Designing a minibinder against a bacterial methylated-DNA--protein-cysteine methyltransferase

A tyrosine on a strand near the target's N-terminus was the landmark of this site, which also took in a long, acid-rich loop and one face of a helix. The target was a bacterial methylated-DNA--protein-cysteine methyltransferase, a DNA repair protein. All structures here were modelled, so read every effect on binding as a prediction and not a measurement.

Target sequence: MPTAYYQSPIGLIRITATSSYIEEVHFCREDEHLELPAAGEYSPLLQNCTEQLIEYFQGVRRQFELPVHQEGTSFQQSVWSELCGIAYGKTISYTELARKLGDPKSIRAAASTNGRNRIAIIVPCHRVIGAKGDLVGYAGGLSRKRWLLQHEQKIAWGVQTLF

Starting binder sequence: MTREEVFRLMLRLISKVYRLMHERFGGLSPSEERYFNKKFRDFIAWLHSTPGKLSDEEIIEALFKFMAELIEEFAEIAAERRRR

A model of the two together, with the target as the first chain:
Amino acid sequence: MPTAYYQSPIGLIRITATSSYIEEVHFCREDEHLELPAAGEYSPLLQNCTEQLIEYFQGVRRQFELPVHQEGTSFQQSVWSELCGIAYGKTISYTELARKLGDPKSIRAAASTNGRNRIAIIVPCHRVIGAKGDLVGYAGGLSRKRWLLQHEQKIAWGVQTLF
Amino acid sequence: MTREEVFRLMLRLISKVYRLMHERFGGLSPSEERYFNKKFRDFIAWLHSTPGKLSDEEIIEALFKFMAELIEEFAEIAAERRRR
């Protein structure tokens, strides 16, 4: 699988793509098995994704322009699509997410799908928080979720938030 | 050590040193970040071009040389910050 690595300010990121789509943006764990890049598979898509992530962490990119796809049910696809509508520097609650999906009873399924997001940052699952402002969970760990939210708030509004 | 093990060691070590720069030495300036991001990206791109062209030993040597170069550059930045 075509793979690139990017050393971000908050940890090593693995980027995985097909010829057509970014499929994974993943914060690597310390004990994670890491593969050497394969021959002839460092595509323009992987390079572009890496560059856009660099710009995001530098604070000069607020929106991503990349083809992304991850496997999931039609419900899961609707959740991840809705996440992409959450503006840079803003958050919504899990309750608000379920409401936007048209089914308030789906809050647990929507929260689970949010946590199963394989494409960190670009599909902004970090922008969904608890109704009381608590972070609740994040696949990359709560310290990274807090960092991402604070980073976006600082750039968007110029001051440190409650996070 | 296999080339995969050295690669993993390189990524872990660079990540730890980069975190230390952020935690103890004020991080990198925007221009320093651009330089190191480009350098790391170019090295990863170069690694993609090596299968079938370089031996495992040559790849391992390149990995150690890249680690040493980056750590020296981080150390130089840290030394400048301590002078203030």

The 84-residue binder met the target with its first two helices. Helix 1 lay against target Y5, Q7, L12 and the loop around L34, while helix 2 reached target Y42 and I54. Each design was made from the best so far, the template, and compared with it. All mutations were in the binder.

The first design, R8→Q in helix 1, was superior by the score. Arginine had simply rested against target L34, whereas glutamine kept that contact and hydrogen-bonded to the L34 backbone. Binder R12 also settled against target R29, E30 and L34. The shorter amide probably suited the loop's exposed backbone, and this design became the template.

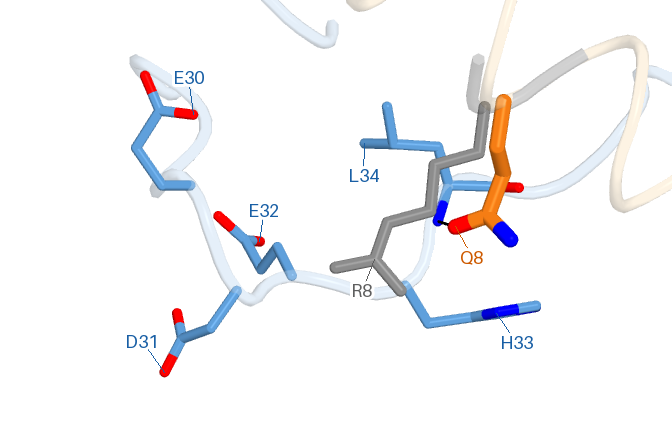
R8→Q beside target E32, H33 and L34, with the old side chain gray, the new one orange and target residues blue. The close-ups each come from a single predicted structure, whose polar contacts are dashed; the text counts only contacts that most of the models share.

S15→H, further along helix 1, was predicted to be very harmful. Serine had only grazed target Q7 and L12, and with histidine the binder could not be placed reliably. There may have been no room for a ring, but no contacts were available to confirm that.

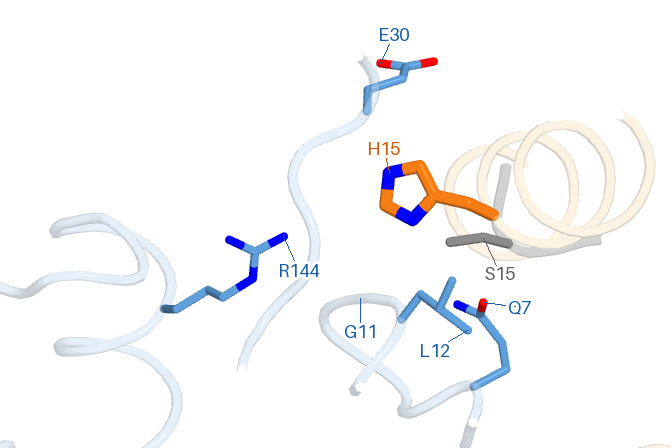
S15→H with target Q7, L12 and E30.

With I44→W in helix 2, the modelled interface deteriorated. Isoleucine had just brushed target P37. Tryptophan reached target Y42, but binder Y18, F36 and F40 lost their respective contacts with target P9, Q7 and Y5. The broad ring seemed to gain its contact by shifting the binder, and it was dropped.

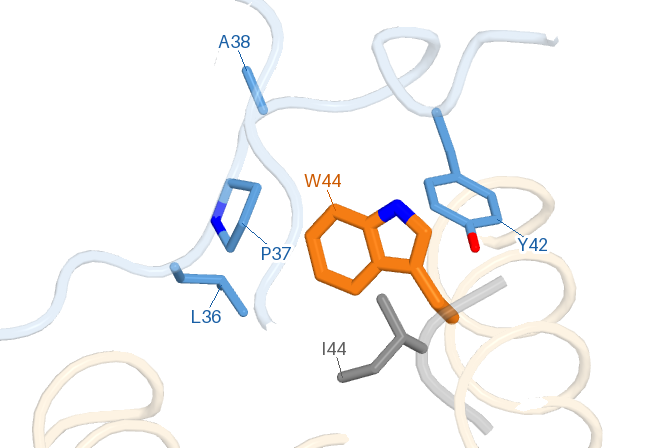
I44→W with target L36, P37 and Y42.

A design combining S15→N, R19→M and H48→K was far inferior by the score. It replaced the small serine near target Q7, removed a salt bridge to target E30 and took a ring away from target P37 and Y42. The model gave no trustworthy binding arrangement, so the blame could not be divided.

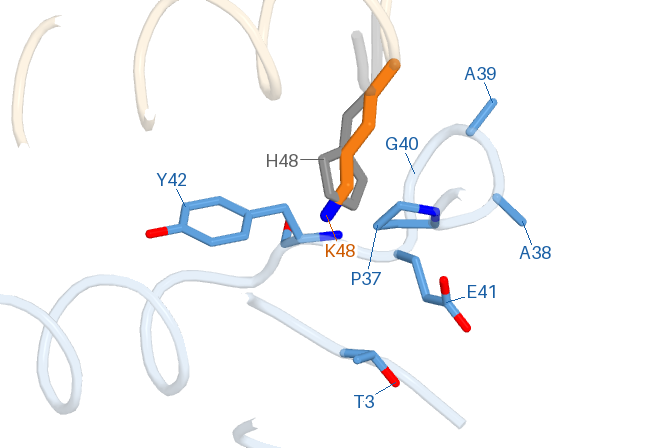
H48→K with target P37, A38 and Y42.

R12→E in helix 1 was predicted to be harmful. Arginine had hydrogen-bonded to the backbone of target R29, E30 and E32 and leaned against E30 and L34. Glutamate scarcely reached E30. A carboxylate cannot donate hydrogen bonds to backbone carbonyls, and this acidic loop probably repelled it too. Arginine stayed.

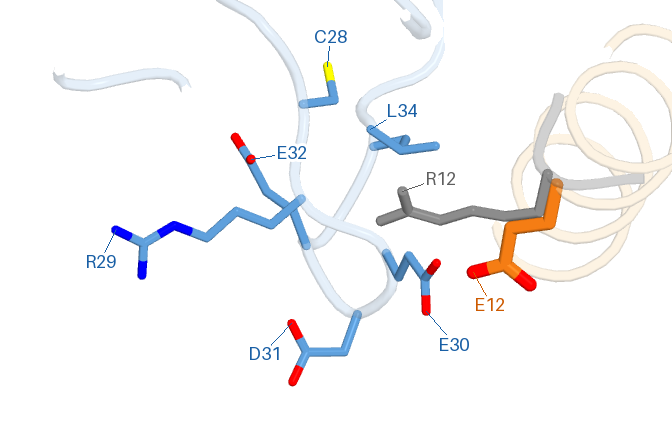
R12→E with target R29, E30, E32 and L34.

The modelled interface improved with I14→A in helix 1, although alanine hardly met target Q7, against which isoleucine had packed. Elsewhere, binder F7 gained target L34, binder P30 gained target Q58, and binder R34 formed a salt bridge with target E51, while contacts with target L36, P9 and Q7 were lost. Removing bulk may have let the helices settle differently. This became the template.

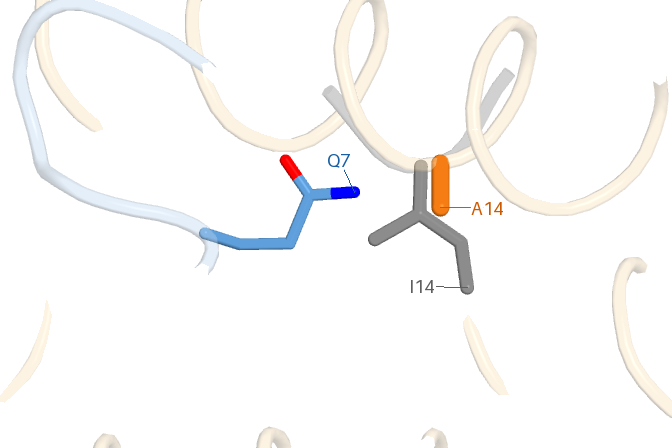
I14→A next to target Q7.

Y18→F in helix 1 was predicted to be harmless. Tyrosine had touched target Q7 and S8, while phenylalanine kept only Q7, and binder R12 lost some of its hold on the loop. The hydroxyl appeared dispensable, but with nothing gained the template stood.

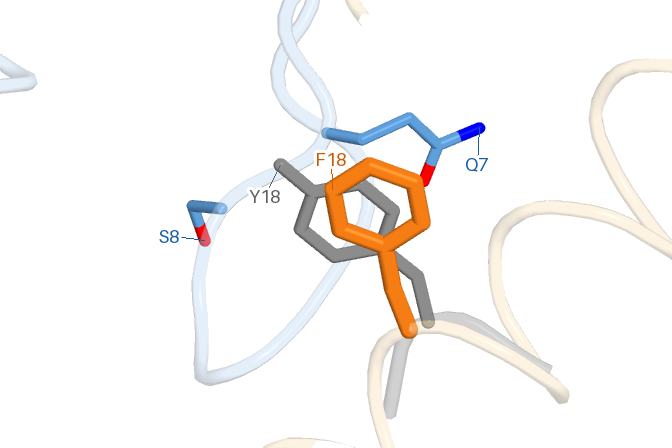
Y18→F with target Q7 and S8.

Tried alone, H48→K in helix 2 was inferior by the score. Histidine had nestled against target L36, A38 and A39 and hydrogen-bonded to the P37 backbone. Lysine kept L36 and bonded to the A38 backbone instead, while binder L11 and R12 lost backbone hydrogen bonds to target Q7 and R29. A compact ring probably fitted this stretch better than a flexible chain, so histidine remained.

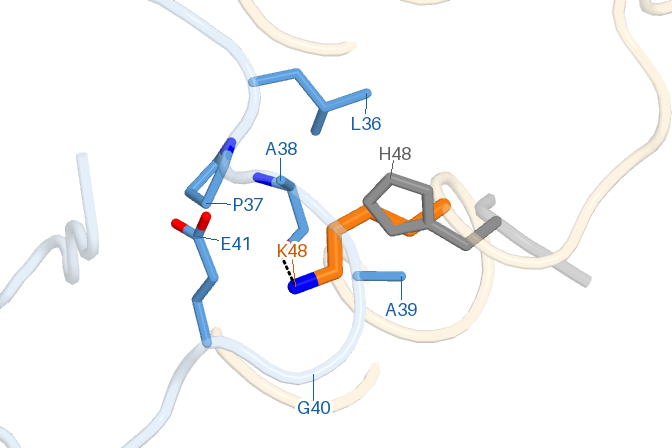
H48→K with target L36, P37, A38 and A39.

L11→I in helix 1 left the score essentially level. Isoleucine filled the same hydrophobic patch of target Y5, L12 and L34, though the backbone hydrogen bond to target Q7 disappeared. That bond seemed not to be essential, and the template was unchanged.

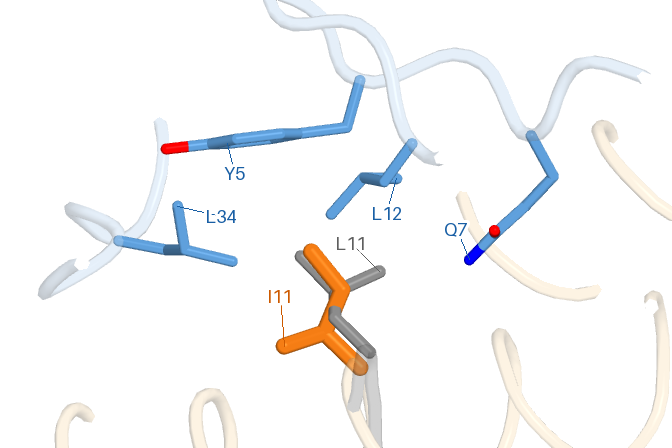
L11→I with target Y5, Q7, L12 and L34.

L11→M was also predicted to be harmless. Methionine preserved both the packing and the bond to target Q7. The patch apparently accepted aliphatic side chains of similar size, and leucine was retained.

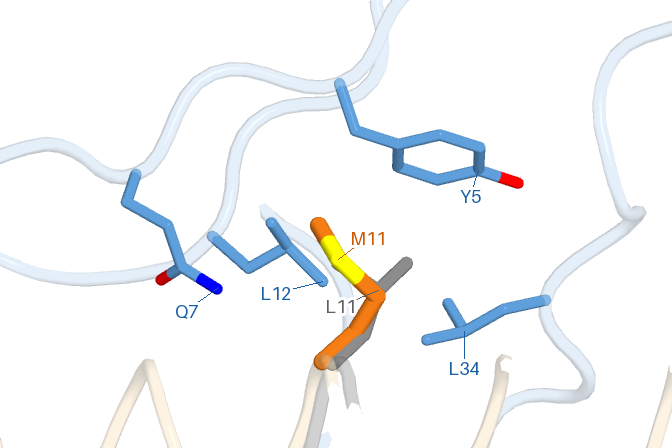
L11→M with target Y5, Q7, L12 and L34.

The modelled interface deteriorated sharply with Q8→L. Leucine still touched target L34 but lost target H33 and could not hydrogen-bond to the L34 backbone. Binder L11 also slipped off target L34, and the salt bridge to target E51 broke. Since arginine had lacked that hydrogen bond too, glutamine's advantage plausibly lay in its amide, and it stayed.

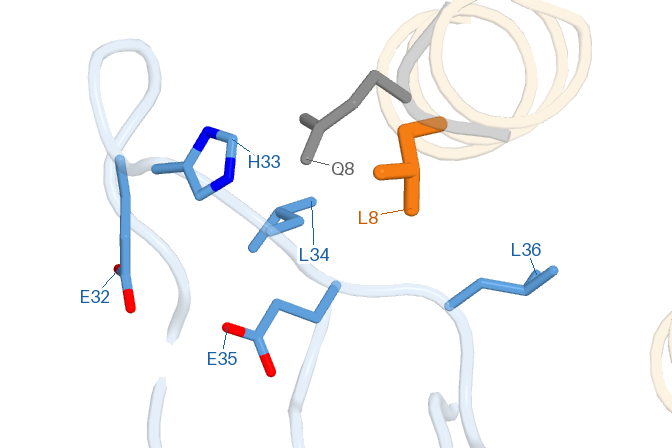
Q8→L with target H33, L34 and E35.

Together, H22→Y in helix 1 and R41→H and I44→A in helix 2 were predicted to be helpful. Tyrosine lay against target P9 as histidine had. Binder H41 kept the packing with target Y42 but gave up arginine's hydrogen bond to it, while binder N37 left target Y6 and Q7 to bond with Y42. Alanine only skimmed target L36 and P37, where isoleucine had pressed on P37. No single mutation could be credited, and all three entered the template.

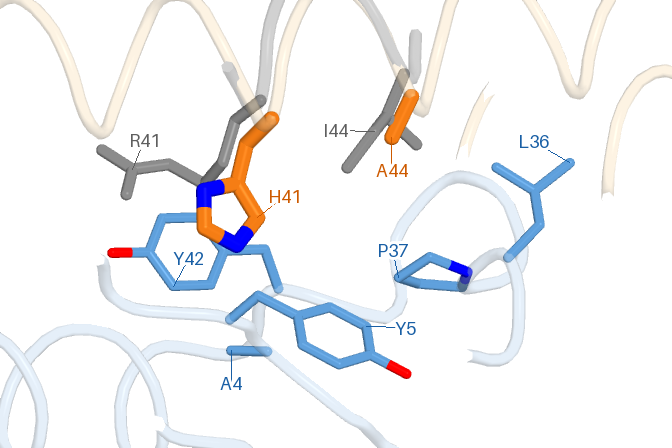
R41→H and I44→A with target L36, P37 and Y42.

L11→F, E23→A and R84→Q made a design that was much inferior by the score. Phenylalanine still contacted target Y5, L12 and L34, but its backbone bond to Q7 was gone, and binder R12 lost target L34. Neither of the other positions had lasting target contact. Crowding by the ring was the likeliest cause, though it was not tested alone. None was kept.

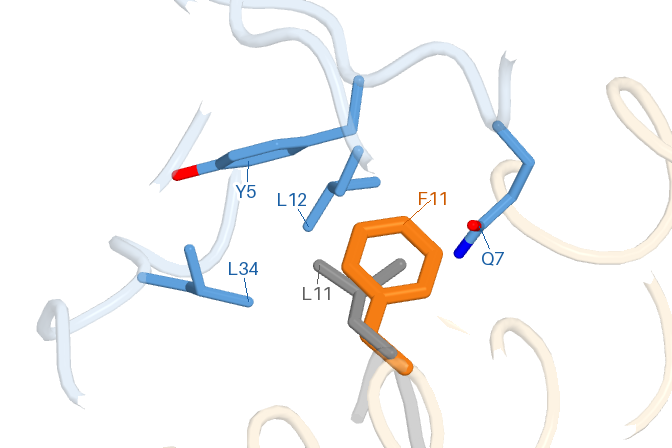
L11→F with target Y5, Q7, L12 and L34.

L28→R, in the loop between helices 1 and 2, was predicted to be strongly harmful and was discarded. Both residues made the same backbone hydrogen bond to target Q58, and binder Y18 even gained target S8. The contacts did not explain the result, though leucine may have supported the binder's own fold.

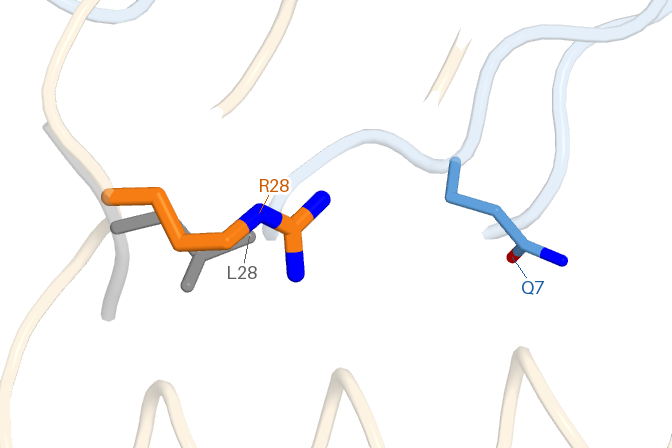
L28→R with target Q7.

A44→R made no appreciable difference to the score. Where alanine had been almost out of reach, arginine met target P37 and hydrogen-bonded to the backbone of target T3 and A38. A long, flexible chain seemed to fit where rigid tryptophan had not, but its extra contacts brought no predicted benefit, so alanine stayed.

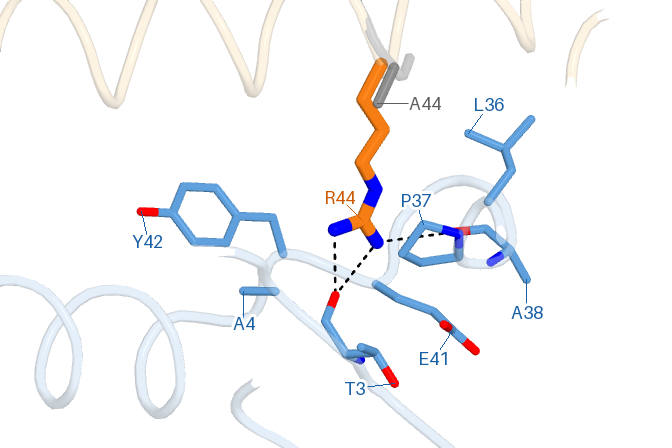
A44→R with target T3, P37 and A38.

With E4→D and F7→I in helix 1 and R82→A in helix 3, the modelled interface deteriorated severely. The shorter aspartate lost glutamate's hydrogen bond to target H33. Phenylalanine had spanned target Y5, E35, L36 and P37, but isoleucine reached only L36. Position 82 made no stable target contact. The lost aromatic coverage was a reasonable suspect, although the mutations were not separated.

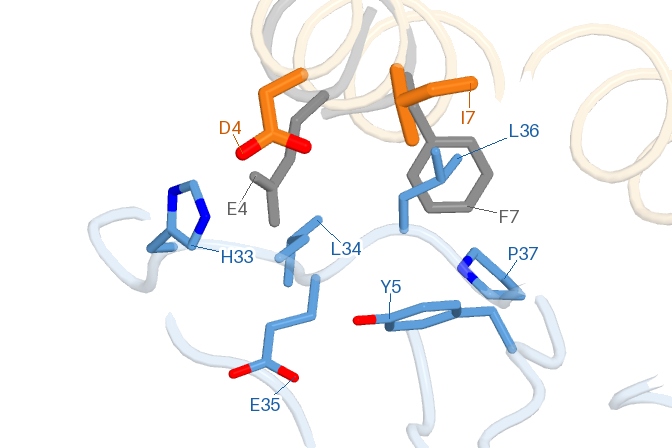
F7→I and E4→D with target Y5, H33, L36 and P37.

The best design overall carried R8→Q, I14→A, H22→Y, R41→H and I44→A. It was far superior to the start by the score, and its interface was predicted with confidence.

Final binder sequence: MTREEVFQLMLRLASKVYRLMYERFGGLSPSEERYFNKKFHDFAAWLHSTPGKLSDEEIIEALFKFMAELIEEFAEIAAERRRR

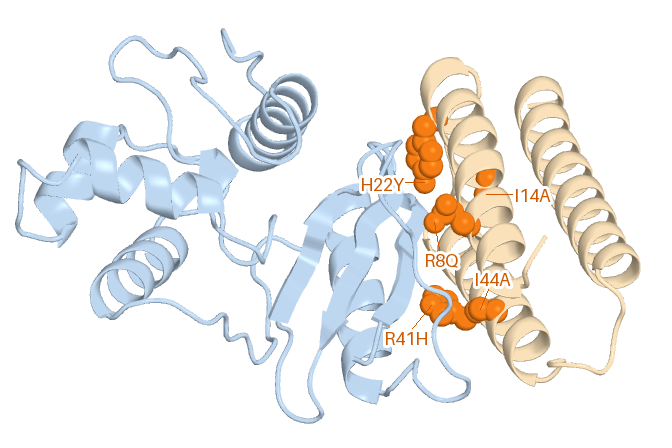
The final complex, with the target pale blue, the binder pale orange and side chains that differ from the start as orange spheres.

For this target, the predictions favored a hydrophobic centre on helix 1, with a medium-sized aliphatic residue at binder position 11 against target Y5, L12 and L34 and, less certainly, an aromatic ring at 7. Beside it, they favored hydrogen-bond donors for the backbone of the acidic loop, namely glutamine at 8 and arginine at 12. Near target Q7 they preferred small residues, alanine at 14 and serine at 15, while either tyrosine or phenylalanine served at 18. On helix 2, they favored histidine at 48 against target A38 and A39, and the best model paired binder N37 and H41 with target Y42 and binder R34 with target E51.

The predictions argued against leucine at 8, an acid at 12, histidine at 15, arginine at 28, tryptophan at 44, lysine at 48 and, more tentatively, phenylalanine at 11.